# Minibinder edits against a CdiI immunity protein domain

The target was a CdiI immunity protein domain-containing protein from Pseudomonadota, possibly a single domain of it.

Target sequence: MMIDSDELTDVAKTLAWYKSNFFEGCEESFVADFMVFCWQAVDPGRVASLDLDDETVDACADMLSELKLFVDERCGEWGAPAFWRRYIDWADYAADFPLDECKLFMRETVGYLEPSFFVFTTTGGTEMRSEAMTIFAEYSQSRKARAAYVRSVIESRLTTDSFYQRSR

Starting minibinder: MSKLEKWVRLMFRRIKVENAEDKKIVDKVREILSDLSDVDKSVEEAIELTEKIEDKEVKFEVYKYLFKLMKASGGDTSEIKEKIKEV

A model of the two together, with the target as the first chain:
């Protein structure tokens, strides 16, 4: 079942499921999940570790392009899809994503703490640690590629901090 | 073929190039990146070729992939970031 396994365990099956459930009126959380899933499926580390066939990689890359356009044209300015749209450009193109602009997503969308992972990691663990820990705990039960990515980035930052504290 | 060499092959072949001269340059970049035994050297050579690309959208896409490749290999991305900003 998808809940009990990482979405990246069977990428072709997961992609088919997302495509069959996608429509213009989808919840923004679903759109963000779908876009991040496709983005992670074509990541250099993921493609290598998952041994995906060429057709599956192409399908995810094509879908990512379509979702970027969909988010740009159809999604809200401050929701999860918009945040991830900006984040992906930062990650892939080194596009500017100032901390002040990242924090606006959390101010404009009540209860949306997810972007704290970016603030926390970008500041070297000095800002929004409590919020990032809340997201880490909330995402611990999720098998979505989006949640796995966020957890891995937070966990990497925490591991780095622990290493420096022990090694002097 | 290393895992990163596979990724490069899969991504670079997707770059849409309409200009024939740019296509020759992209093909040379793909050839250089087919052997990543020395990622730093291959990327340095690729940057020099990428600078000659005329179509800014193609140049931007090539630099994006070079950026992700260097980042995945654990290398220094600062030169590529600077090149991206110049496009």
């Amino acid at each position: 079942m998808m809940i009990d396994s990482d979405e990246l365990t069977d990428v072709a099956k997961t992609l088919a499921w997302y495509k069959s459930n996608f429509f213009e009126g989808c919840e923004e959380s679903f759109v963000a999940d779908f876009m991040v899933f496709c983005w992670q499926a074509v990541d250099p580390g993921r493609v290598a570790s998952l041994d995906l066939d060429d057709e599956t990689v192409d399908a995810c890359a094509d879908m990512l392009s379509e979702l970027k356009l969909f988010v740009d044209e159809r999604c809200g300015e401050w929701g999860a899809p918009a945040f991830w749209r900006r984040y992906i450009d930062w990650a892939d193109y080194a596009a500017d994503f100032p901390l002040d602009e990242c924090k606006l997503f959390m101010r404009e969308t009540v209860g949306y703490l997810e972007p704290s992972f970016f603030v926390f990691t970008t500041t070297g663990g000095t800002e929004m640690r409590s919020e990032a820990m809340t997201i880490f705990a909330e995402y611990s039960q999720s098998r979505k590629a989006r949640a796995a990515y966020v957890r891995s980035v937070i966990e990497s930052r925490l591991t780095t901090d622990s290493f420096y504290q022990r090694s002097r | 073929m290393s895992k990163l060499e596979k990724w490069v092959r899969l991504m670079f072949r997707r770059i849409k190039v309409e200009n024939a001269e740019d296509k020759k340059i992209v093909d040379k970049v793909r050839e250089i990146l087919s052997d990543l035994s020395d990622v730093d050297k291959s990327v340095e050579e690729a940057i020099e070729l990428t600078e000659k690309i005329e179509d800014k959208e193609v140049k931007f896409e090539v630099y994006k992939y070079l950026f992700k490749l260097m980042k995945a290999s654990g290398g220094d991305t600062s030169e590529i970031k600077e090149k991206i900003k110049e496009v």

All structures and binding outcomes below came from a model, and none was measured.

Trial 1. Met11→Lys and Lys81→Arg were made in the starting binder, the first template (the best design so far). Met11, in helix 1, had grazed target Val42 and Val57, and Lys81, in helix 5, had rested on target Ala94. The variant was predicted to bind far worse and could not be placed reliably. A charge beside the nonpolar valines may have been costly.

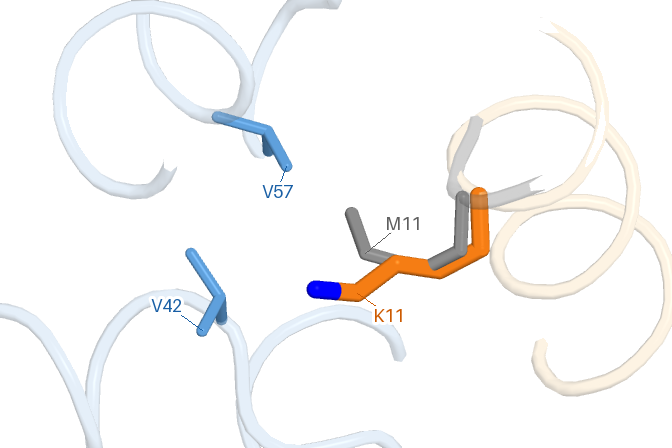
Met11→Lys near target Val42 and Val57, with the old side chain gray, the new one orange and target residues blue. The close-ups each come from a single predicted structure, whose polar contacts are dashed; some don't hold up in repeat predictions, and the text doesn't count them.

Trial 2. Phe67→Ile and Lys71→Arg changed helix 4, where Phe67 had lain against target Asp92 and Ala94 and Lys71 had hydrogen-bonded to the backbone of target Ala91. The pair was expected to reduce affinity. Arg71 kept the hydrogen bond, but Ile67 only brushed Asp92, suggesting that it covered this loop less well than a flat ring.

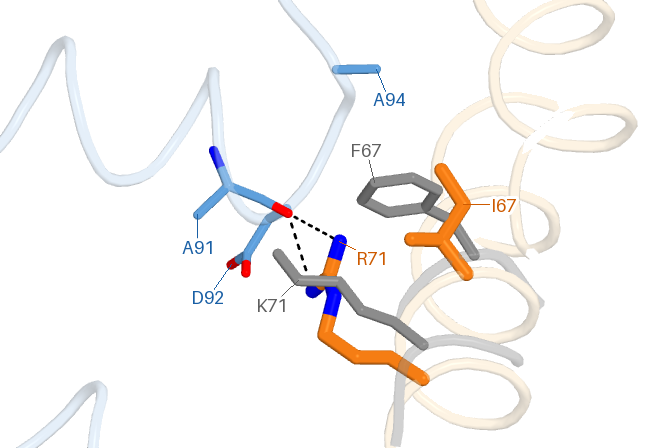
Phe67→Ile and Lys71→Arg with target Ala91, Asp92 and Ala94.

Trial 3. Lys6→Glu and Arg13→Lys both fell in helix 1. Lys6 had formed a salt bridge with target Asp51 and a hydrogen bond to the target's Leu52 backbone, while Arg13 had paired with target Asp58. By the model, this variant was much less likely to bind, and its position was uncertain. Glu6 probably turned attraction to Asp51 into repulsion, though the shorter Lys13 may also have contributed.

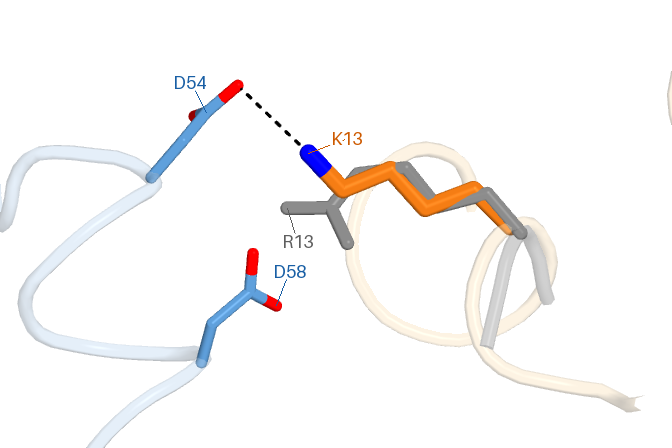
Arg13→Lys with target Asp54 and Asp58.

Trial 4. Arg14→Leu was combined with Lys64→Ile. Arg14 had touched target Ala61 and formed salt bridges with target Asp58 and Asp62. Lys64, in helix 4, had leaned on target Asp92 and Tyr93, hydrogen-bonding to the latter. The edits were predicted to destabilize the complex severely, and no dependable arrangement emerged. Both removed positive charge facing acidic residues, a plausible cause.

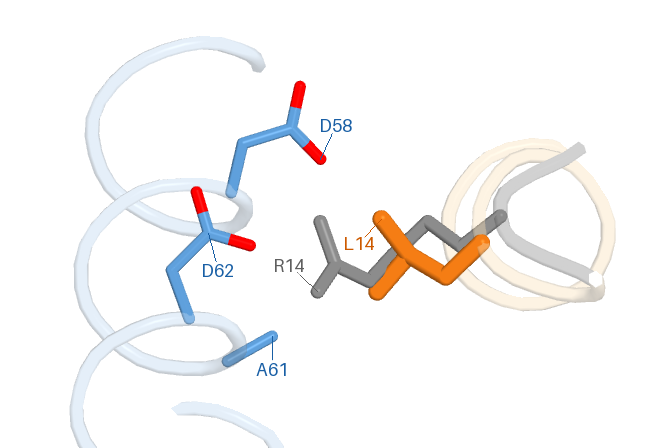
Arg14→Leu, with the variant laid onto the earlier design's pose, beside target Asp58, Ala61 and Asp62.

Trial 5. Lys3→Gly replaced a helix 1 residue that had rested on target Ala48, and Glu57→Asp a helix 4 residue with no lasting target contact. The variant was predicted to bind better and became the template. Gly3 hardly met Ala48, but binder Leu4 now reached target Pro44 and Phe67 reached target Tyr93, while Lys64 lost its Asp92 contact and Tyr93 hydrogen bond. Asp57 stayed off the target. Removing the long lysine may have let the binder settle differently, although neither edit was tested alone.

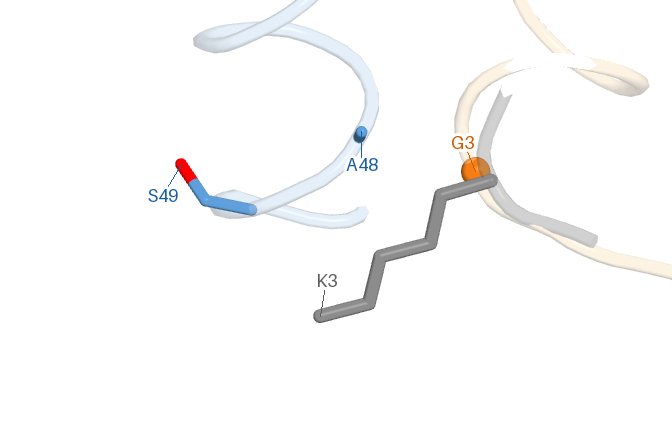
Lys3→Gly with target Ala48 and Ser49.

Trial 6. Met11→Phe enlarged the residue that had grazed target Val42 and Val57, and Phe60→Tyr added a hydroxyl to a helix 4 ring lying on target Tyr93. Together they were predicted to be harmful. Phe11 packed against both valines and target Ala61, Tyr60 stayed on Tyr93, and binder Lys64 regained its hydrogen bond. However, Phe67 left Tyr93. The contacts did not clearly explain the setback.

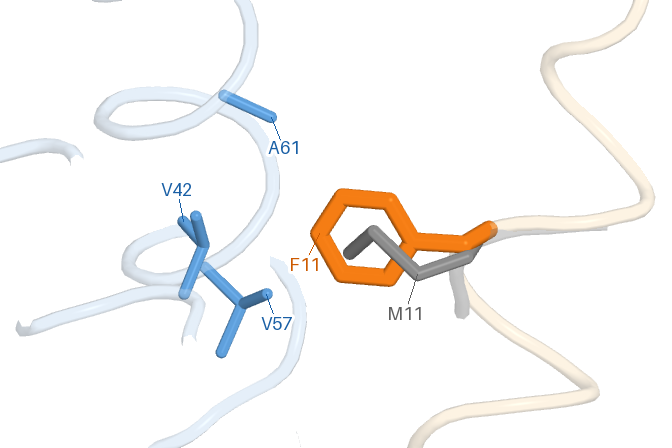
Met11→Phe with target Val42, Val57 and Ala61.

Trial 7. Arg9→Ser and Phe67→Lys replaced a helix 1 salt bridge to target Asp54 and the ring covering target Asp92, Tyr93 and Ala94. The model rated the variant less likely to bind. Ser9 made no consistent contact, and Lys67 hydrogen-bonded to the target's Ala91 backbone, which Lys71 released. Binder Glu61 engaged Tyr93 and Lys64 returned to Asp92, while Lys81 left Ala94. The new contacts apparently did not make up for those lost.

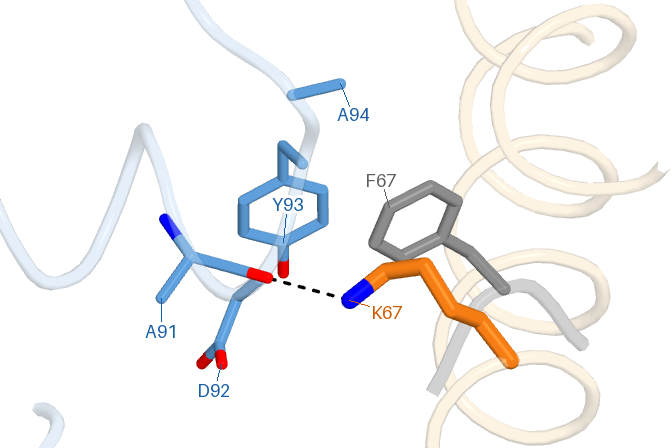
Phe67→Lys with target Ala91, Asp92, Tyr93 and Ala94.

Trial 8. Leu10→Arg was paired with Lys68→Phe. Leu10, in helix 1, had sat against target Asp54 and Val57. Lys68, in helix 4, had touched target Pro44 and formed a salt bridge with target Asp92. Predicted binding was far worse, with no trustworthy placement. Despite the nearby aspartate, arginine may have been too long and polar beside Val57, and Phe68 offered Asp92 no polar partner.

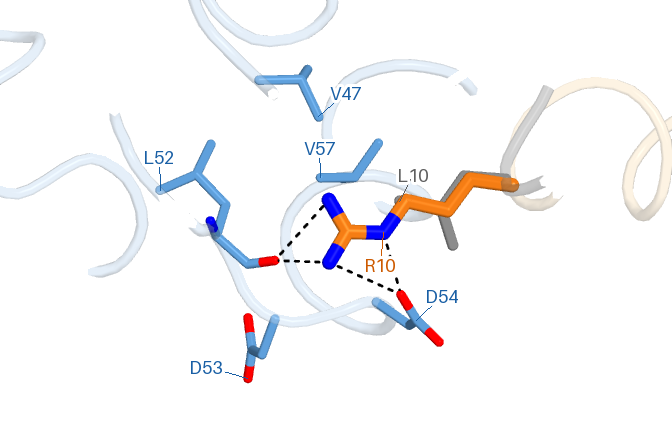
Leu10→Arg with target Val47, Leu52, Asp53, Asp54 and Val57.

Trial 9. Leu10→Asn altered the same contact with target Asp54 and Val57, while Ile84→Val shortened a helix 5 residue packed on target Tyr93. These edits were expected to reduce affinity sharply. Asn10 retained only Val57, and Val84 scarcely reached Tyr93. Poorer nonpolar packing at either site could have been responsible.

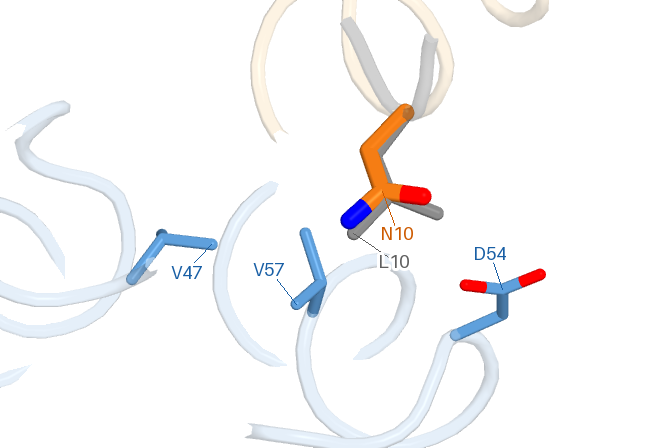
Leu10→Asn with target Val47, Asp54 and Val57.

Trial 10. Leu10→Ile reshaped the side chain against target Asp54 and Val57, and Lys68→Gln neutralized the one touching target Pro44 and paired with Asp92. The combination was expected to enhance affinity and was carried forward as the template. Ile10 kept leucine's contacts, and binder Arg13 now also lay against Asp54. Gln68 touched only Asp92, without a salt bridge. Isoleucine may have seated helix 1 more snugly while staying nonpolar, but the credit could not be divided.

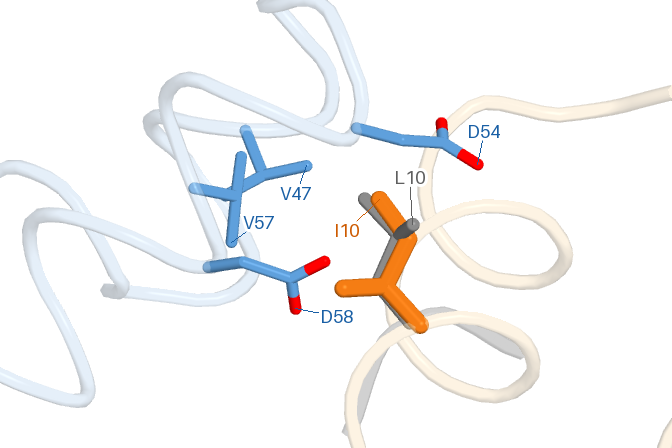
Leu10→Ile with target Val47, Asp54, Val57 and Asp58.

Trial 11. Gln68→Asp and Ile84→Lys replaced residues resting on target Asp92 and Tyr93, respectively. The complex was predicted to be greatly destabilized. Asp68 touched target Pro44 but brought its negative charge close to Asp92. Lys84 kept Tyr93 and hydrogen-bonded to the Asp92 backbone, and binder Lys64 met Asp92, yet Phe67 lost its whole patch on the loop. Repulsion and the lost ring packing were likely causes.

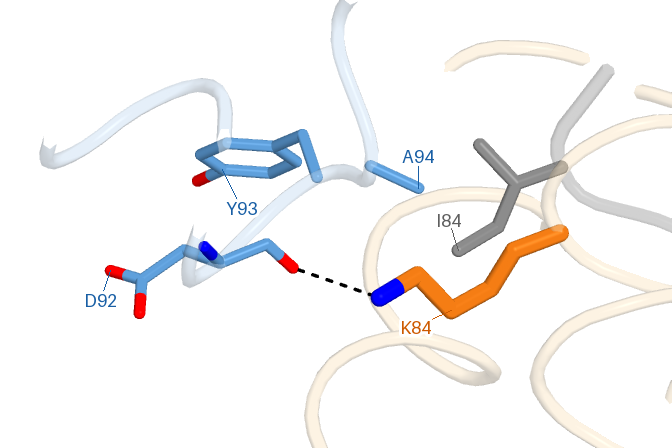
Ile84→Lys with target Asp92, Tyr93 and Ala94.

Trial 12. Phe60→Glu exchanged a ring on target Tyr93 for an acid, and Gln68→Thr shortened the residue on target Asp92. This variant was predicted to bind worse. Glu60 had no stable target contact, and Thr68 touched target Pro44 instead of Asp92. Binder Phe67 and Ile84 also came off Tyr93, suggesting that the nonpolar cluster around it had loosened.

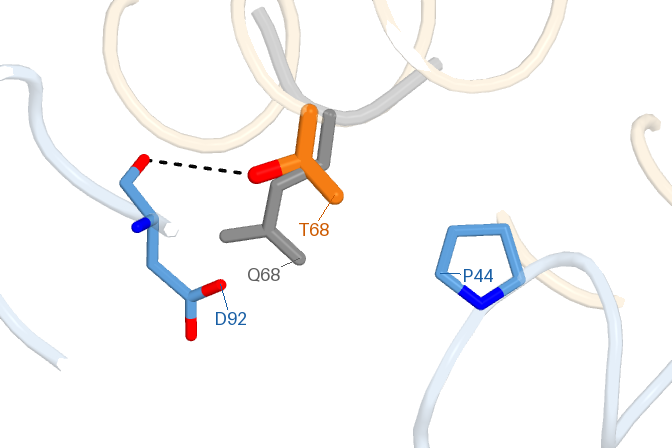
Gln68→Thr with target Pro44 and Asp92.

Trial 13. Arg14→Leu was tried with Phe67→Tyr. Arg14 had salt-bridged target Asp58 and Asp62, hydrogen-bonded to the Asp58 backbone and touched Ala61, while Phe67 had covered target Asp92, Tyr93 and Ala94. Binding became much less likely, according to the model. Tyr67 preserved the ring's contacts, whereas Leu14 only skimmed Asp58 and Ala61, and binder Arg13 stopped packing on target Asp54. As in trial 4, losing Arg14 was a likely cause.

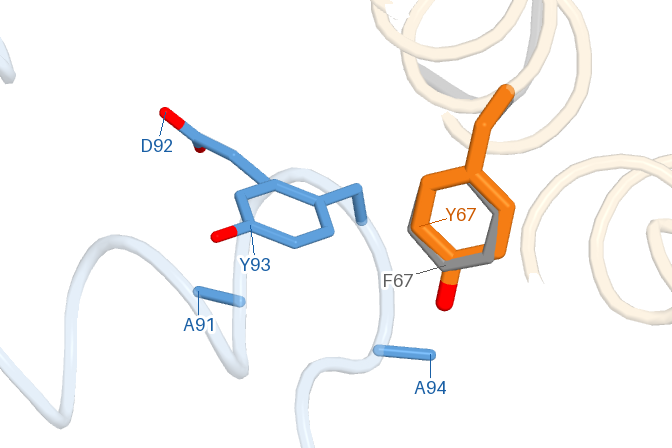
Phe67→Tyr with target Ala91, Asp92, Tyr93 and Ala94.

Trial 14. Arg13→Phe replaced the salt-bridge partner of target Asp54 and Asp58, and Gln68→Met changed the residue on target Asp92. The pair was predicted to be very harmful. Met68 packed on target Pro44 and Asp92, but Phe13 found no lasting contact. Binder Leu4 also left Pro44, and Lys71 lost its backbone hydrogen bond. An uncharged ring was probably a poor substitute beside the aspartates.

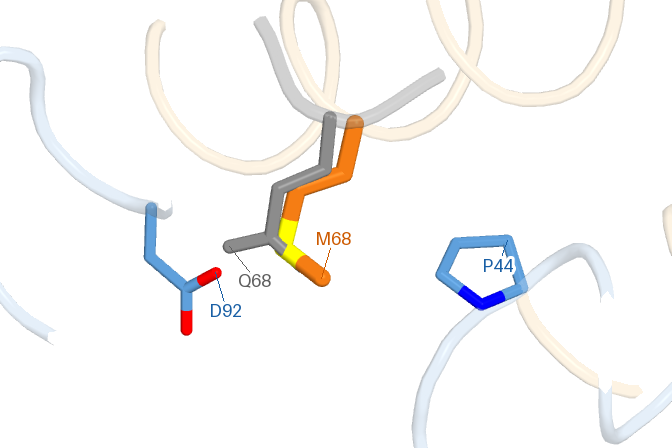
Gln68→Met with target Pro44 and Asp92.

Trial 15. Phe67→Tyr and Gln68→Glu altered neighbors that both touched target Asp92, with Phe67 also covering target Tyr93 and Ala94. A large drop in affinity was expected. Tyr67 lost Tyr93, and Glu68 sat near the like-charged Asp92, which gained a salt bridge from binder Lys64. Repulsion would fit trial 11, although Tyr67 was not cleared, having also been present in trial 13.

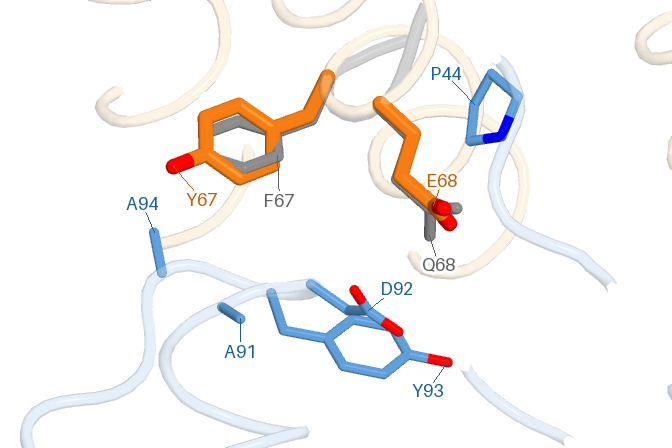
Phe67→Tyr and Gln68→Glu with target Pro44, Ala91, Asp92, Tyr93 and Ala94.

Trial 16. Leu4→Ile changed the helix 1 residue on target Pro44, and Gln68→Tyr the helix 4 residue on target Asp92. The variant was predicted to bind far worse, and the model could not settle on a complex. As with Phe68 in trial 8, a ring may have been too bulky between Pro44 and Asp92, though Ile4 could have contributed.

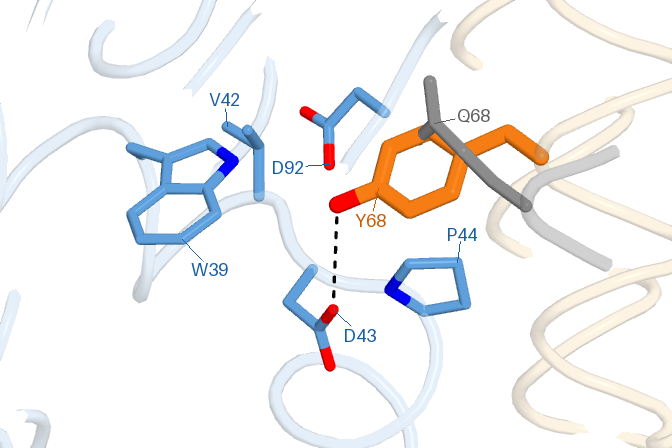
Gln68→Tyr with target Trp39, Val42, Asp43, Pro44 and Asp92.

Trial 17. Gln68→Lys restored the original residue beside target Asp92, and Lys81→Ala trimmed the side chain on target Ala94. The edits were predicted to be harmless but brought no clear gain, so the template stayed. Lys68 recovered its salt bridge and its contact with target Pro44, while Ala81 made only glancing contact. Either these effects canceled or neither mattered much.

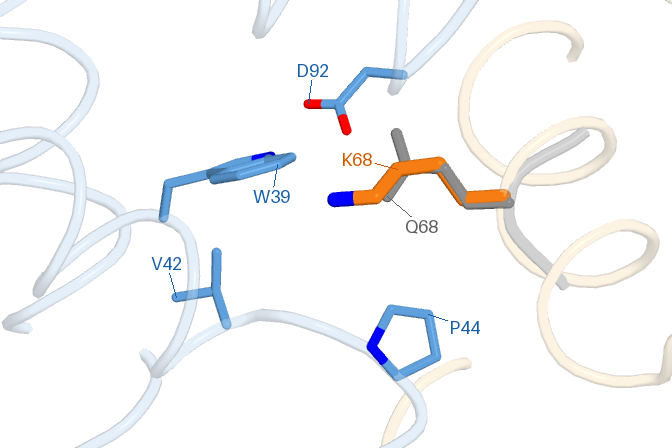
Gln68→Lys with target Trp39, Val42, Pro44 and Asp92.

Trial 18. Leu4→Met and Lys81→Asp replaced residues resting on target Pro44 and Ala94, respectively. Predicted binding was essentially unchanged, and the template was kept. Met4 maintained the nonpolar contact with Pro44, and Asp81 lay just at the edge of Ala94. Together with trial 17, this suggested that position 81 contributed little.

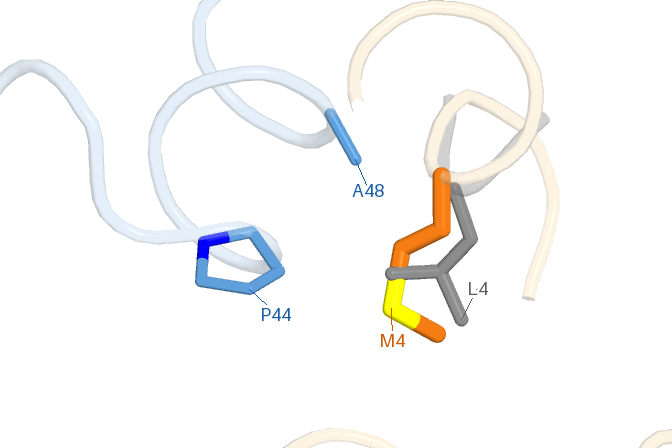
Leu4→Met with target Pro44 and Ala48.

The best design was the one from trial 10, carrying Lys3→Gly, Leu10→Ile, Glu57→Asp and Lys68→Gln. It was predicted to bind far better than the starting binder, and the model was confident of its interface.

Final sequence: MSGLEKWVRIMFRRIKVENAEDKKIVDKVREILSDLSDVDKSVEEAIELTEKIEDKDVKFEVYKYLFQLMKASGGDTSEIKEKIKEV

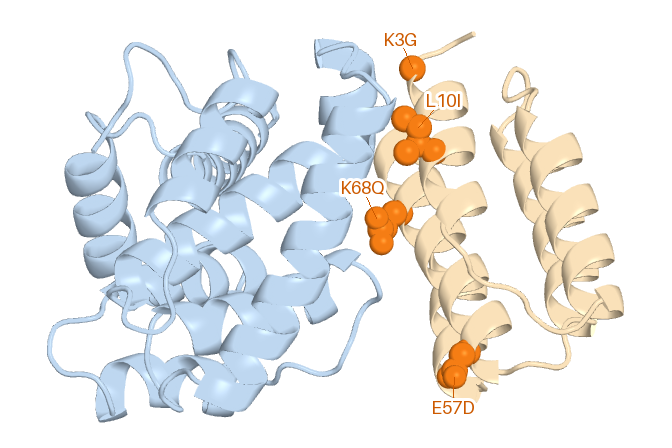
The whole final complex, with the target pale blue, the binder pale orange and side chains differing from the start as orange spheres.

Because edits came in pairs, the preferences at individual positions were inferred. Along helix 1, the predictions favored positive side chains facing the target's aspartates: binder Lys6 at Asp51, Arg9 and Arg13 at Asp54, and Arg13 and Arg14 at Asp58, with Arg14 also reaching Asp62. Among these they favored nonpolar packing, with isoleucine at position 10 against target Val57, methionine at 11, and leucine or methionine at 4 against target Pro44. Binder Trp7, never edited, packed on target Pro44 and Val47 and hydrogen-bonded to the Val42 backbone.

At the target's Ala91–Ala94 stretch, the predictions favored keeping binder Phe60, Phe67 and Ile84 around Tyr93, with Lys64 alongside and Lys71 bonded to the Ala91 backbone. Position 68 did best with a long polar side chain, glutamine or lysine, while position 81 tolerated alanine or aspartate. The predictions argued against losing the helix 1 charges, putting polar residues at 10, thinning the packing around target Tyr93, and placing an acid or an aromatic ring at 68.